The target is an addiction module antidote protein of the HigA family, from Pseudomonadota.

Target sequence: MRATTDQWNPHWAVHPGEHLAACIGSHGLSRERFARVADIPVETIDAIIGGQHPITLDIAVRIERSLGIMPDLWFILQSKWHRQQKAS

Starting nanobody, numbered sequentially along its chain: QVQLVESGGGVVQPGRSLRLSCAASGFTANILQTGWYRQAPGKQRELVARISSSGPNINYADSVKGRFTISRDNSKNTMYLQMNSLKPEDTAVYYCYAGQQGPGFTTYVHWGQGTQVTVSS

This is the structural model for those sequences.
């Protein structure tokens, strides 16, 4: 049994939307409930989760107000993800 | 903590099929994706297939596209890899994995123990 805290394999960079979906779930919210609480359209949340829409500053602020997550974390994630896409 | 148990490996002749299973147990909240890697003797571990936990995204290595199908049964916390039209080149130890979100948006990788698949005439 291998259980590790290894860094993620660069082949499959985790896009920021996958992290957002995990955060919503860990707060016990459905996507629809989160959309209401954060005042973000559910279709925008779906697009973010699917990797089709960036987390803008406005969206990051709304996530902070609803989930307490600092906006800088999303921008760091997005920068890492974009760098990995360019290096491929 | 997440634990992964693989099953379904074996020895088969070329052209035959096998179905691998990966049962997850423990705390499975905030799993980002799951999938399969394989490692043949003397080679590096390579991605075979992955499936995201929160969306319909499925990706395959080019070498297995059209022959392998990954699927998930959320009611059983079990992931499957259907391997059709097996070739000697598919011989490897197959490992399931799960990527779990950690603090500060790190990602922890959990690996199963591996199950041997041998394709020989």
């Amino acid at each position: 049994m291998r259980a590790t805290t290894d860094q993620w394999n660069p082949h499959w960079a985790v896009h920021p939307g996958e992290h957002l979906a995990a955060c919503i779930g860990s707060h016990g919210l459905s996507r629809e409930r989160f959309a209401r609480v954060a005042d973000i359209p559910v279709e925008t949340i779906d697009a973010i989760i699917g990797g089709q829409h960036p987390i803008t500053l406005d969206i990051a602020v709304r996530i902070e107000r609803s989930l307490g997550i600092m906006p800088d974390l999303w921008f760091i994630l997005q920068s890492k993800w974009h760098r990995q896409q360019k290096a491929s | 903590q997440v634990q992964l148990v693989e099953s379904g490996g074996g020895v088969v002749q070329p052209g035959r099929s096998l179905r691998l299973s990966c049962a997850a147990s423990g705390f499975t909240a905030n799993i980002l994706q799951t999938g399969w890697y394989r490692q043949a003797p003397g080679k590096q571990r390579e991605l075979v297939a992955r499936i995201s936990s929160s969306g319909p995204n499925i990706n395959y290595a080019d070498s297995v596209k059209g022959r392998f199908t990954i699927s998930r049964d959320n009611s059983k916390n079990t992931m499957y890899l259907q391997m059709n039209s097996l070739k000697p080149e598919d011989t490897a130890v197959y490992y399931c994995y799960a990527g779990q979100q950690g603090p500060g948006f790190t990602t922890y990788v959990h690996w199963g123990q591996g199950t041997q698949v041998t394709v020989s005439s």

All structures and binding effects here are computed rather than measured, so they may be mistaken.

What happens when the nanobody's Ser53 is mutated to Asn? Computed binding goes up, and this design becomes the running best. Position 53 lies in CDR2, one of the three binding loops. Neither residue keeps a steady hold on the target, so the contacts don't explain the gain.

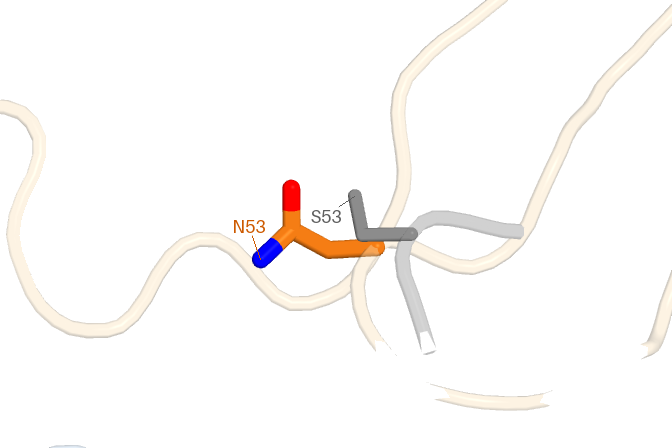
Ser53 to Asn, with the old side chain gray and the new one orange; target residues, blue in close-ups, are too distant to appear here. Each close-up shows one of several predicted models, with close polar atoms joined by dashes; the discussion ignores those that don't recur across predictions.

How does the design respond to Tyr97 to Ala with Gln101 to Ser? It ranks far lower, and both CDR3 mutations are dropped. In the running best, Tyr97 rests against target Trp8, while Gln101 hydrogen bonds to both the backbone and side chain of target His19. The smaller replacements probably cannot reach those partners, though the variant has no reliable modelled placement to inspect.

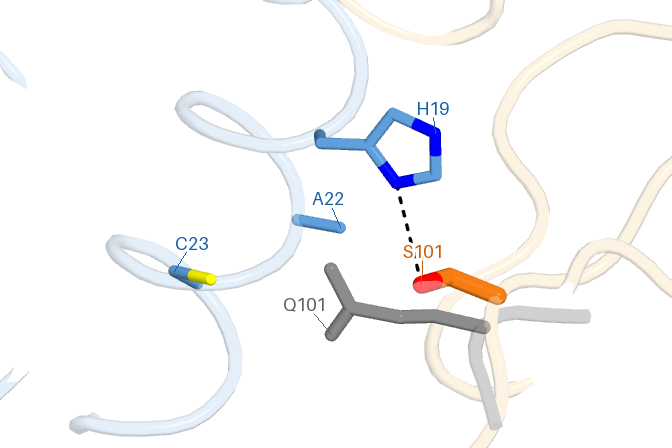
Gln101 to Ser beside target His19, Ala22 and Cys23.

What about Phe105 to Tyr and Thr106 to Glu, also in CDR3? This is a poorer predicted binder and is set aside. Phe105 sits in a largely hydrophobic pocket formed by target His19, Cys23, Leu73, Trp74 and Leu77. With Tyr, the nanobody shifts and the ring meets only target Cys23, Ile69 and Leu73. Its hydroxyl may be costly to bury, but Glu106, which loses Thr's faint contact with target His19, could also contribute.

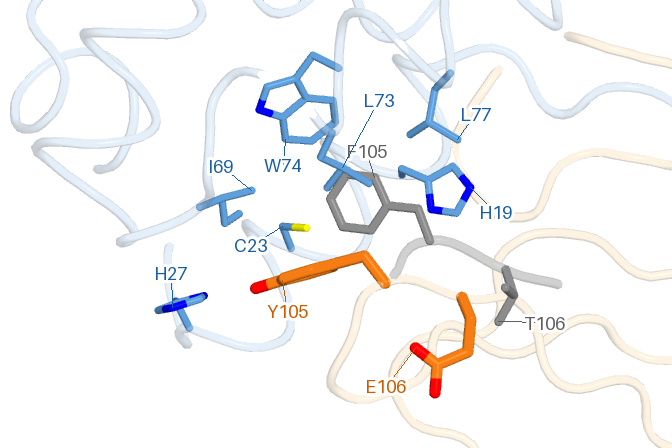
Phe105 to Tyr and Thr106 to Glu, with target His19, Cys23, Ile69, Leu73, Trp74 and Leu77.

Where do Leu32 to Asp and Tyr108 to Asn lead? Computed binding falls steeply, so the running best stands. Leu32 in CDR1 lies against target Val14 and His19, whereas Tyr108 in CDR3 only grazes target Ala3. The variant cannot be placed with confidence, but putting a charge into leucine's snug site is a plausible cause.

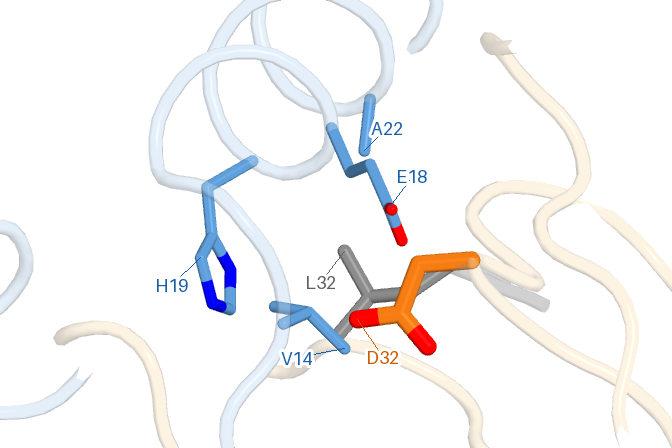
Leu32 to Asp near target Val14, Glu18, His19 and Ala22.

What does Val109 to Gly do alone? It is predicted to destabilize the complex and is not kept. In CDR3, Val109 makes a backbone-to-backbone hydrogen bond with target Ala3 and leans on target Thr4. Gly merely brushes target Thr4 and Asp6. Its flexibility and missing side chain may loosen this pairing with the target's N-terminus.

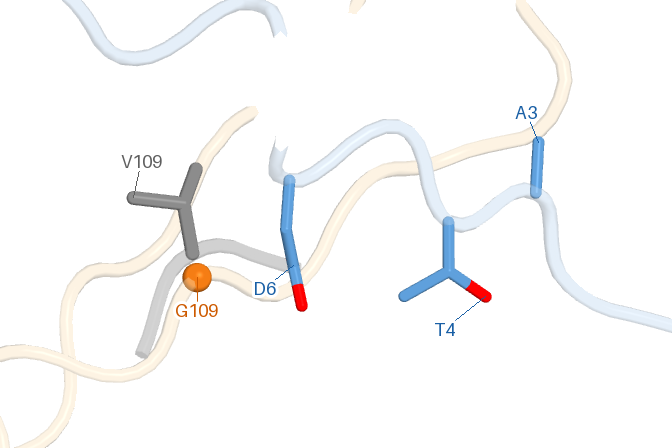
Val109 to Gly alongside target Ala3, Thr4 and Asp6.

And Val109 to Ile, combined with Tyr97 to Ala? The design ranks lower and is passed over. Ile109 trades target Ala3 and Thr4 for Trp8, while Ala97 loses Trp8 and scarcely reaches target Trp12. The nanobody's Gln33 gains a hydrogen bond to target Glu18, but its Ser52 and Pro56 come away from target Glu18 and Gly50. The drop is milder than when Ala97 accompanied Ser101, hinting that Gln101 mattered there.

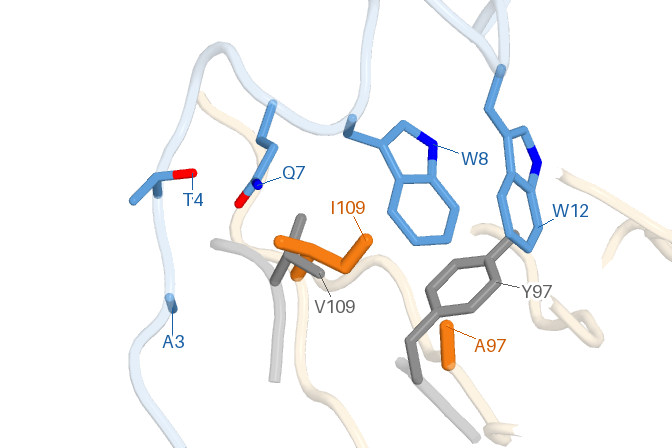
Val109 to Ile and Tyr97 to Ala, with target Ala3, Thr4, Trp8 and Trp12.

What comes of Asn57 to Gln in CDR2? Computed binding is about the same, and the running best keeps Asn. Where Asn rests on target Gly50, the longer Gln hydrogen bonds to the backbone of target Ile49 and Gly50. Such bonds may bring little net benefit when they replace bonds to water.

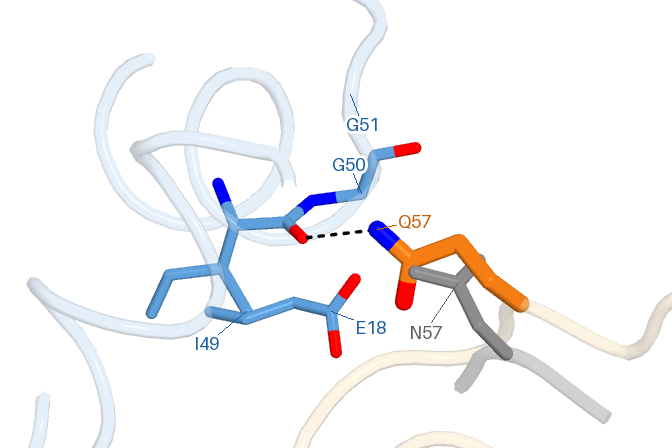
Asn57 to Gln near target Glu18, Ile49, Gly50 and Gly51.

How do Gly55 to Val and Gln101 to Leu fare? They make a much poorer predicted binder, and neither is retained. Leu cannot supply Gln101's side-chain hydrogen bonds to target His19. Val may also strain CDR2, where Gly55 just skims target Ile49. With no dependable model of this complex, both explanations remain open.

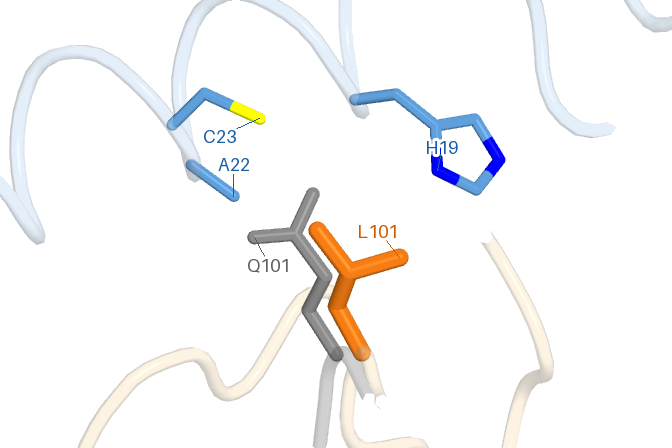
Gln101 to Leu beside target His19, Ala22 and Cys23.

What is the effect of Ser54 to Ile with Tyr108 to Gln? Computed binding goes down, leaving the running best unchanged. Ile54 sits more firmly against target Ala21 than Ser did, and Gln108 loses a light touch on target Ala3. The nanobody's Trp111 picks up target Trp8, but its Ser52 and Pro56 lose target Glu18 and Gly50. Bulk at position 54 may displace its CDR2 neighbours.

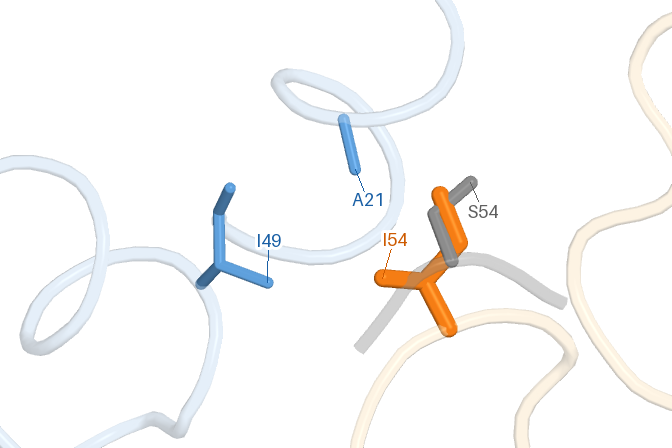
Ser54 to Ile with target Ala21 and Ile49.

Where does a design with Leu32 to Phe and Tyr97 to Leu land? It ranks roughly level with the running best and is not adopted. Phe32 keeps target Val14 and His19 as partners, suggesting that the site accepts another hydrophobic side chain. Leu97 hardly reaches target Trp8. The nanobody shifts, and new contacts, including a hydrogen bond from its Asn57 to target Glu18, may compensate.

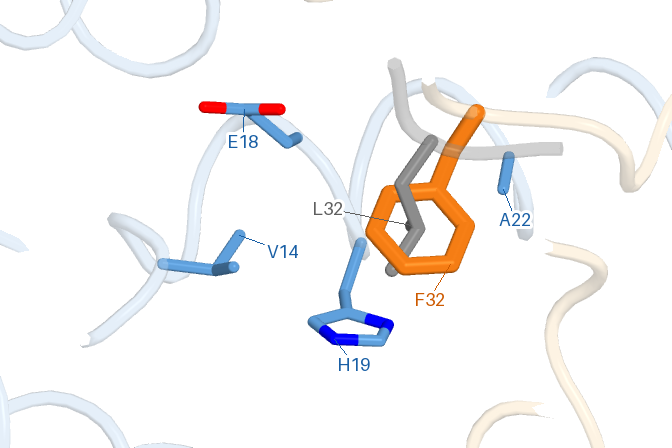
Leu32 to Phe near target Val14, Glu18, His19 and Ala22.

What follows from Asn30 to Leu and Ser52 to Asp? The pair is predicted to destabilize the complex greatly and is discarded. Asn30 in CDR1 lightly touches target Ala22 and Ser26, and Ser52 in CDR2 lies against target Glu18. The variant's placement is uncertain, but Asp52 would put two negative charges side by side, making repulsion a reasonable guess.

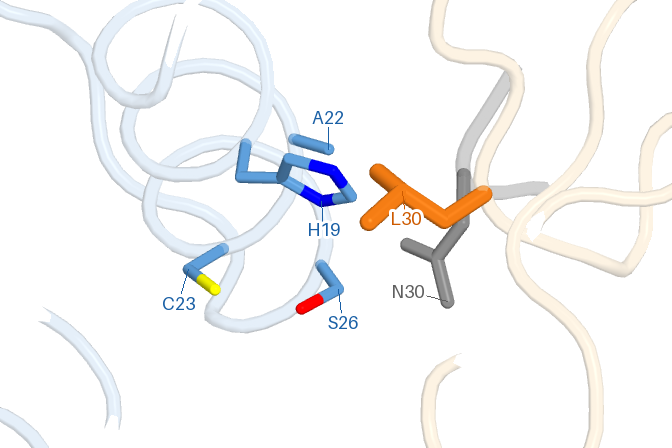
Asn30 to Leu, overlaid on the earlier design's pose, with target His19, Ala22, Cys23 and Ser26.

How about Phe105 to Met with Thr107 to Glu? Computed binding goes up sharply, giving a new running best. Met105 keeps all of Phe's pocket partners and also reaches target Ile69, perhaps because a flexible hydrophobic chain fits better than a rigid ring. Thr107 grazed target Val14, His19 and the N-terminus, while Glu107 has no lasting partner here.

Elsewhere, the nanobody's Asn30 and Leu32 settle against target Ala22 and Glu18 respectively, and its Gln33 hydrogen bonds to the backbone of target Trp12. Its Arg50 gives up a salt bridge with target Glu18. Because the mutations come together, neither can take sole credit.

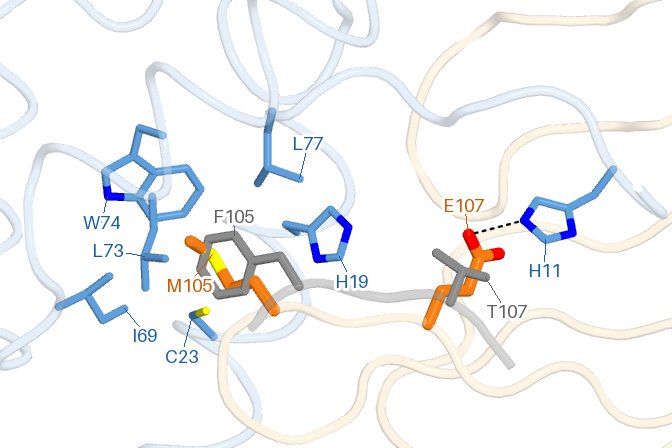
Phe105 to Met and Thr107 to Glu, with target His11, His19, Cys23, Ile69, Leu73, Trp74 and Leu77.

What do Leu32 to His and Ser54 to Arg do to this design? It ranks far lower, so both are rejected. Leu32's close fit against target Glu18 and His19 gives way to glancing contacts from the more polar His. Arg54 meets target Ala21 but lacks Ser54's backbone hydrogen bond to target Glu18. The nanobody shifts and regains the Arg50 salt bridge, apparently too little to offset these losses and those at its Asn30 and Gln33.

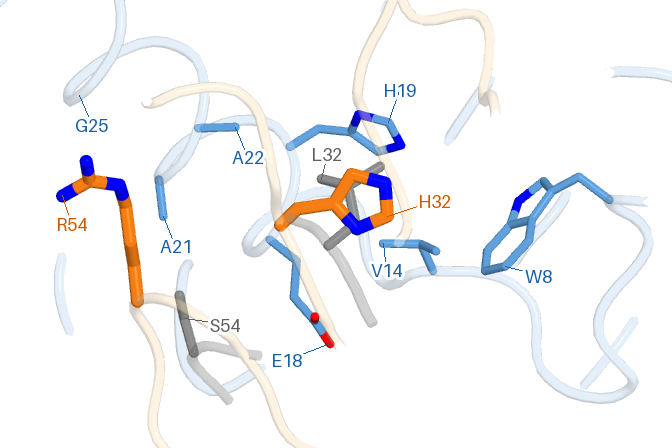
Leu32 to His and Ser54 to Arg among target Trp8, Val14, Glu18, His19, Ala21 and Ala22.

What happens with Pro56 to Tyr and Glu107 to Leu? The result is a far poorer predicted binder and goes no further. Tyr56 extends Pro's contact with target Gly50 to Ile49, and Leu107 finds target Trp12. However, the nanobody moves: its Gln33 loses the bond to Trp12, and its framework Leu47 leaves target Pro10 and Trp12. The new contacts may come at the expense of a better overall fit.

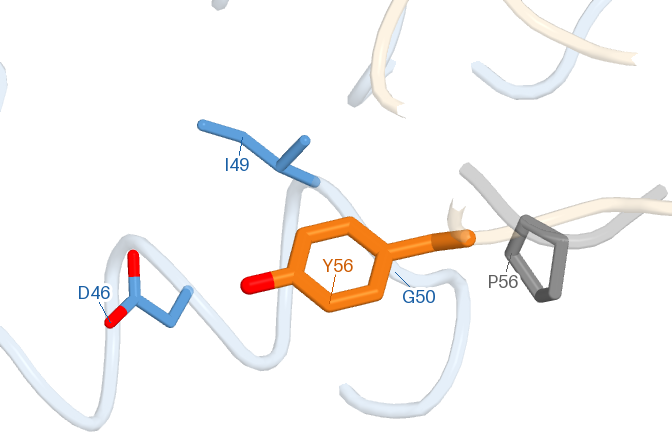
Pro56 to Tyr beside target Asp46, Ile49 and Gly50.

How does Asn59 to Gln compare? Computed binding is essentially unchanged, and Asn stays. Either side chain at this CDR2 position lies against target Trp12. The nanobody's Leu47 loses target Pro10 and His11, and its Arg50 loses a hydrogen bond to the backbone of target Ala13, with little apparent cost.

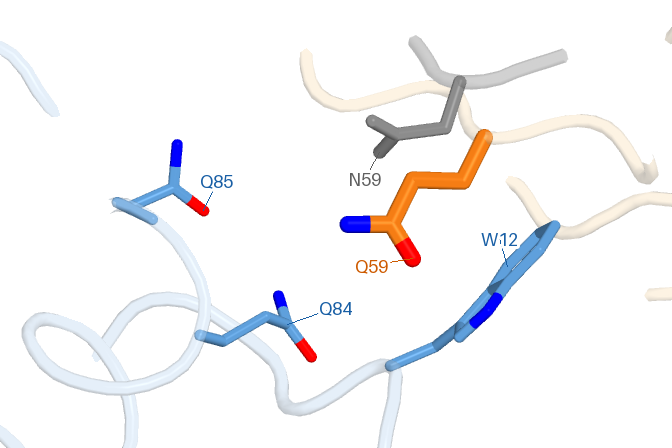
Asn59 to Gln with target Trp12, Gln84 and Gln85.

What about Arg50 to Trp alongside Met105 to Asn? Computed binding drops heavily, and the running best holds. Arg50 in CDR2 lies on target Trp12 and bonds to the backbone of target Ala13, while Met105 fills the hydrophobic pocket. No trustworthy pose emerges for the variant. Trp may crowd the first site, and the short, polar Asn probably suits the second poorly.

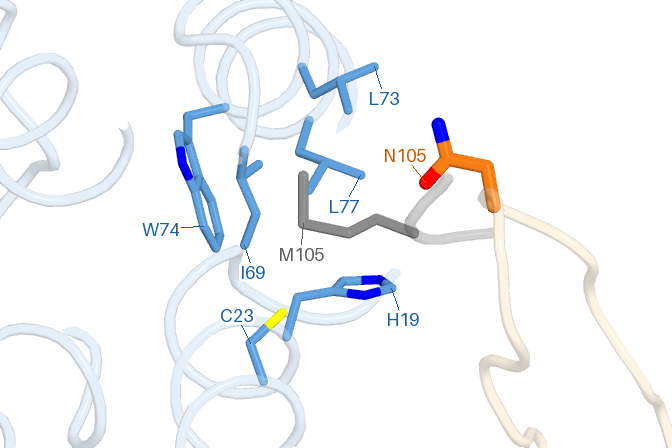
Met105 to Asn, overlaid on the earlier design's pose, with target His19, Cys23, Ile69, Leu73, Trp74 and Leu77.

What do Asn57 to Gln and Val109 to Gly do together? They are predicted to stabilize the complex, and both join the running best. Asn57 only brushed target His15 and Trp81, whereas Gln57 hydrogen bonds to the backbone of target Gly50. Gly109 gives up Val's contact with target Pro10, and the nanobody's Arg45, Leu47 and Arg50 also shed contacts, so the gain is not fully explained.

Earlier, Gln57 alone made little difference and Gly109 alone ranked lower. By this stage, though, Val109 no longer pairs with target Ala3, which may make it cheaper to replace.

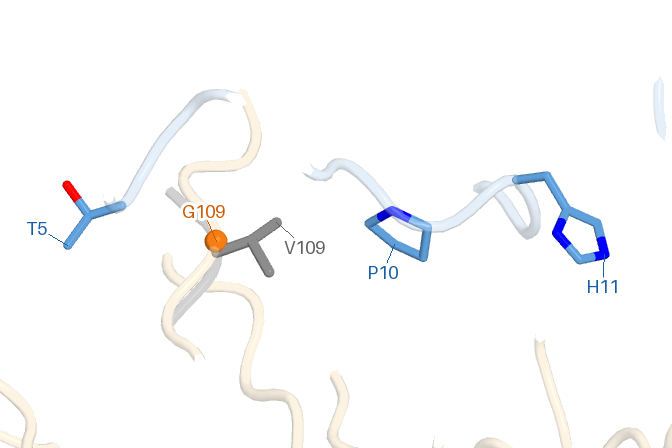
Val109 to Gly near target Thr5, Pro10 and His11.

How does the design take Leu32 to Lys with Ser54 to Thr? It ranks much lower, and neither mutation is kept. Leu32 nestles against target Val14, Glu18 and His19, and Ser54's backbone bonds to that same Glu18. The variant cannot be positioned reliably. Burying Lys may be costly even near an acidic residue, and Thr's branch could disturb CDR2.

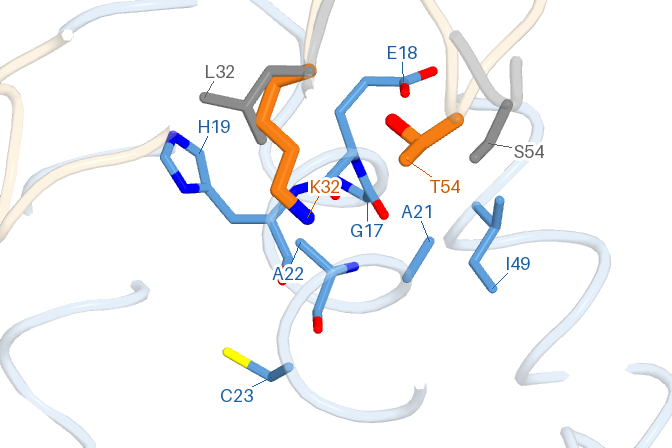
Leu32 to Lys and Ser54 to Thr, overlaid on the earlier design's pose, with target Glu18, His19, Ala21, Ala22 and Ile49.

The best design overall carries Ser53 to Asn, Asn57 to Gln, Phe105 to Met, Thr107 to Glu and Val109 to Gly. It is a far better predicted binder than the start, and its interface is modelled with confidence.

Its sequence: QVQLVESGGGVVQPGRSLRLSCAASGFTANILQTGWYRQAPGKQRELVARISNSGPQINYADSVKGRFTISRDNSKNTMYLQMNSLKPEDTAVYYCYAGQQGPGMTEYGHWGQGTQVTVSS

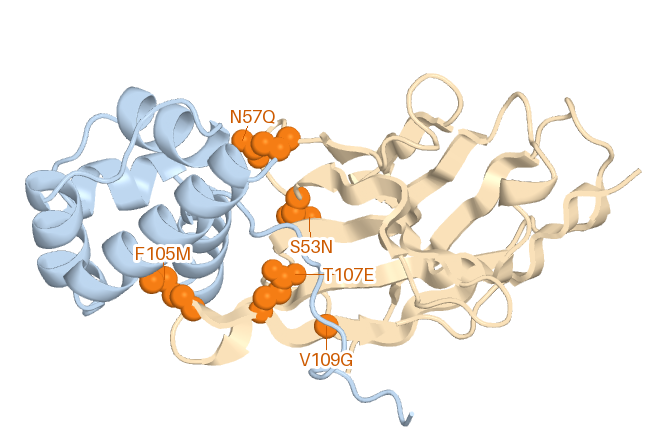
The whole final complex, with the target pale blue, the nanobody pale orange and the side chains that differ from the start as orange spheres.

For this target, the predictions favor hydrophobic side chains at two nanobody positions. Met105 fills the pocket of target His19, Cys23, Ile69, Leu73, Trp74 and Leu77. Leu32 covers target Val14, Glu18 and His19, and Phe appears tolerable in its place. Nearby, they favor Gln101, whose long amide side chain hydrogen bonds to target His19.

In CDR2, they favor compact, uncharged residues at positions 52 to 55, with the backbone of 53 to 55 bonding to target Glu18, followed by Pro56 and Gln57 against target Gly50. The nanobody's Gln33, Tyr37, Leu47, Arg50, Asn59, Tyr97 and Glu107 hold the target loop from Pro10 to Trp12, mostly through packing.

The predictions disfavor designs with polar or charged residues at 32, added polarity at 105, an acid at 52, bulkier side chains at 54 to 56, or a replacement for Gln101. These warnings all rest on paired mutations, so each is an inference, and position 109 shows that a mutation can fare differently once the rest of the design has changed.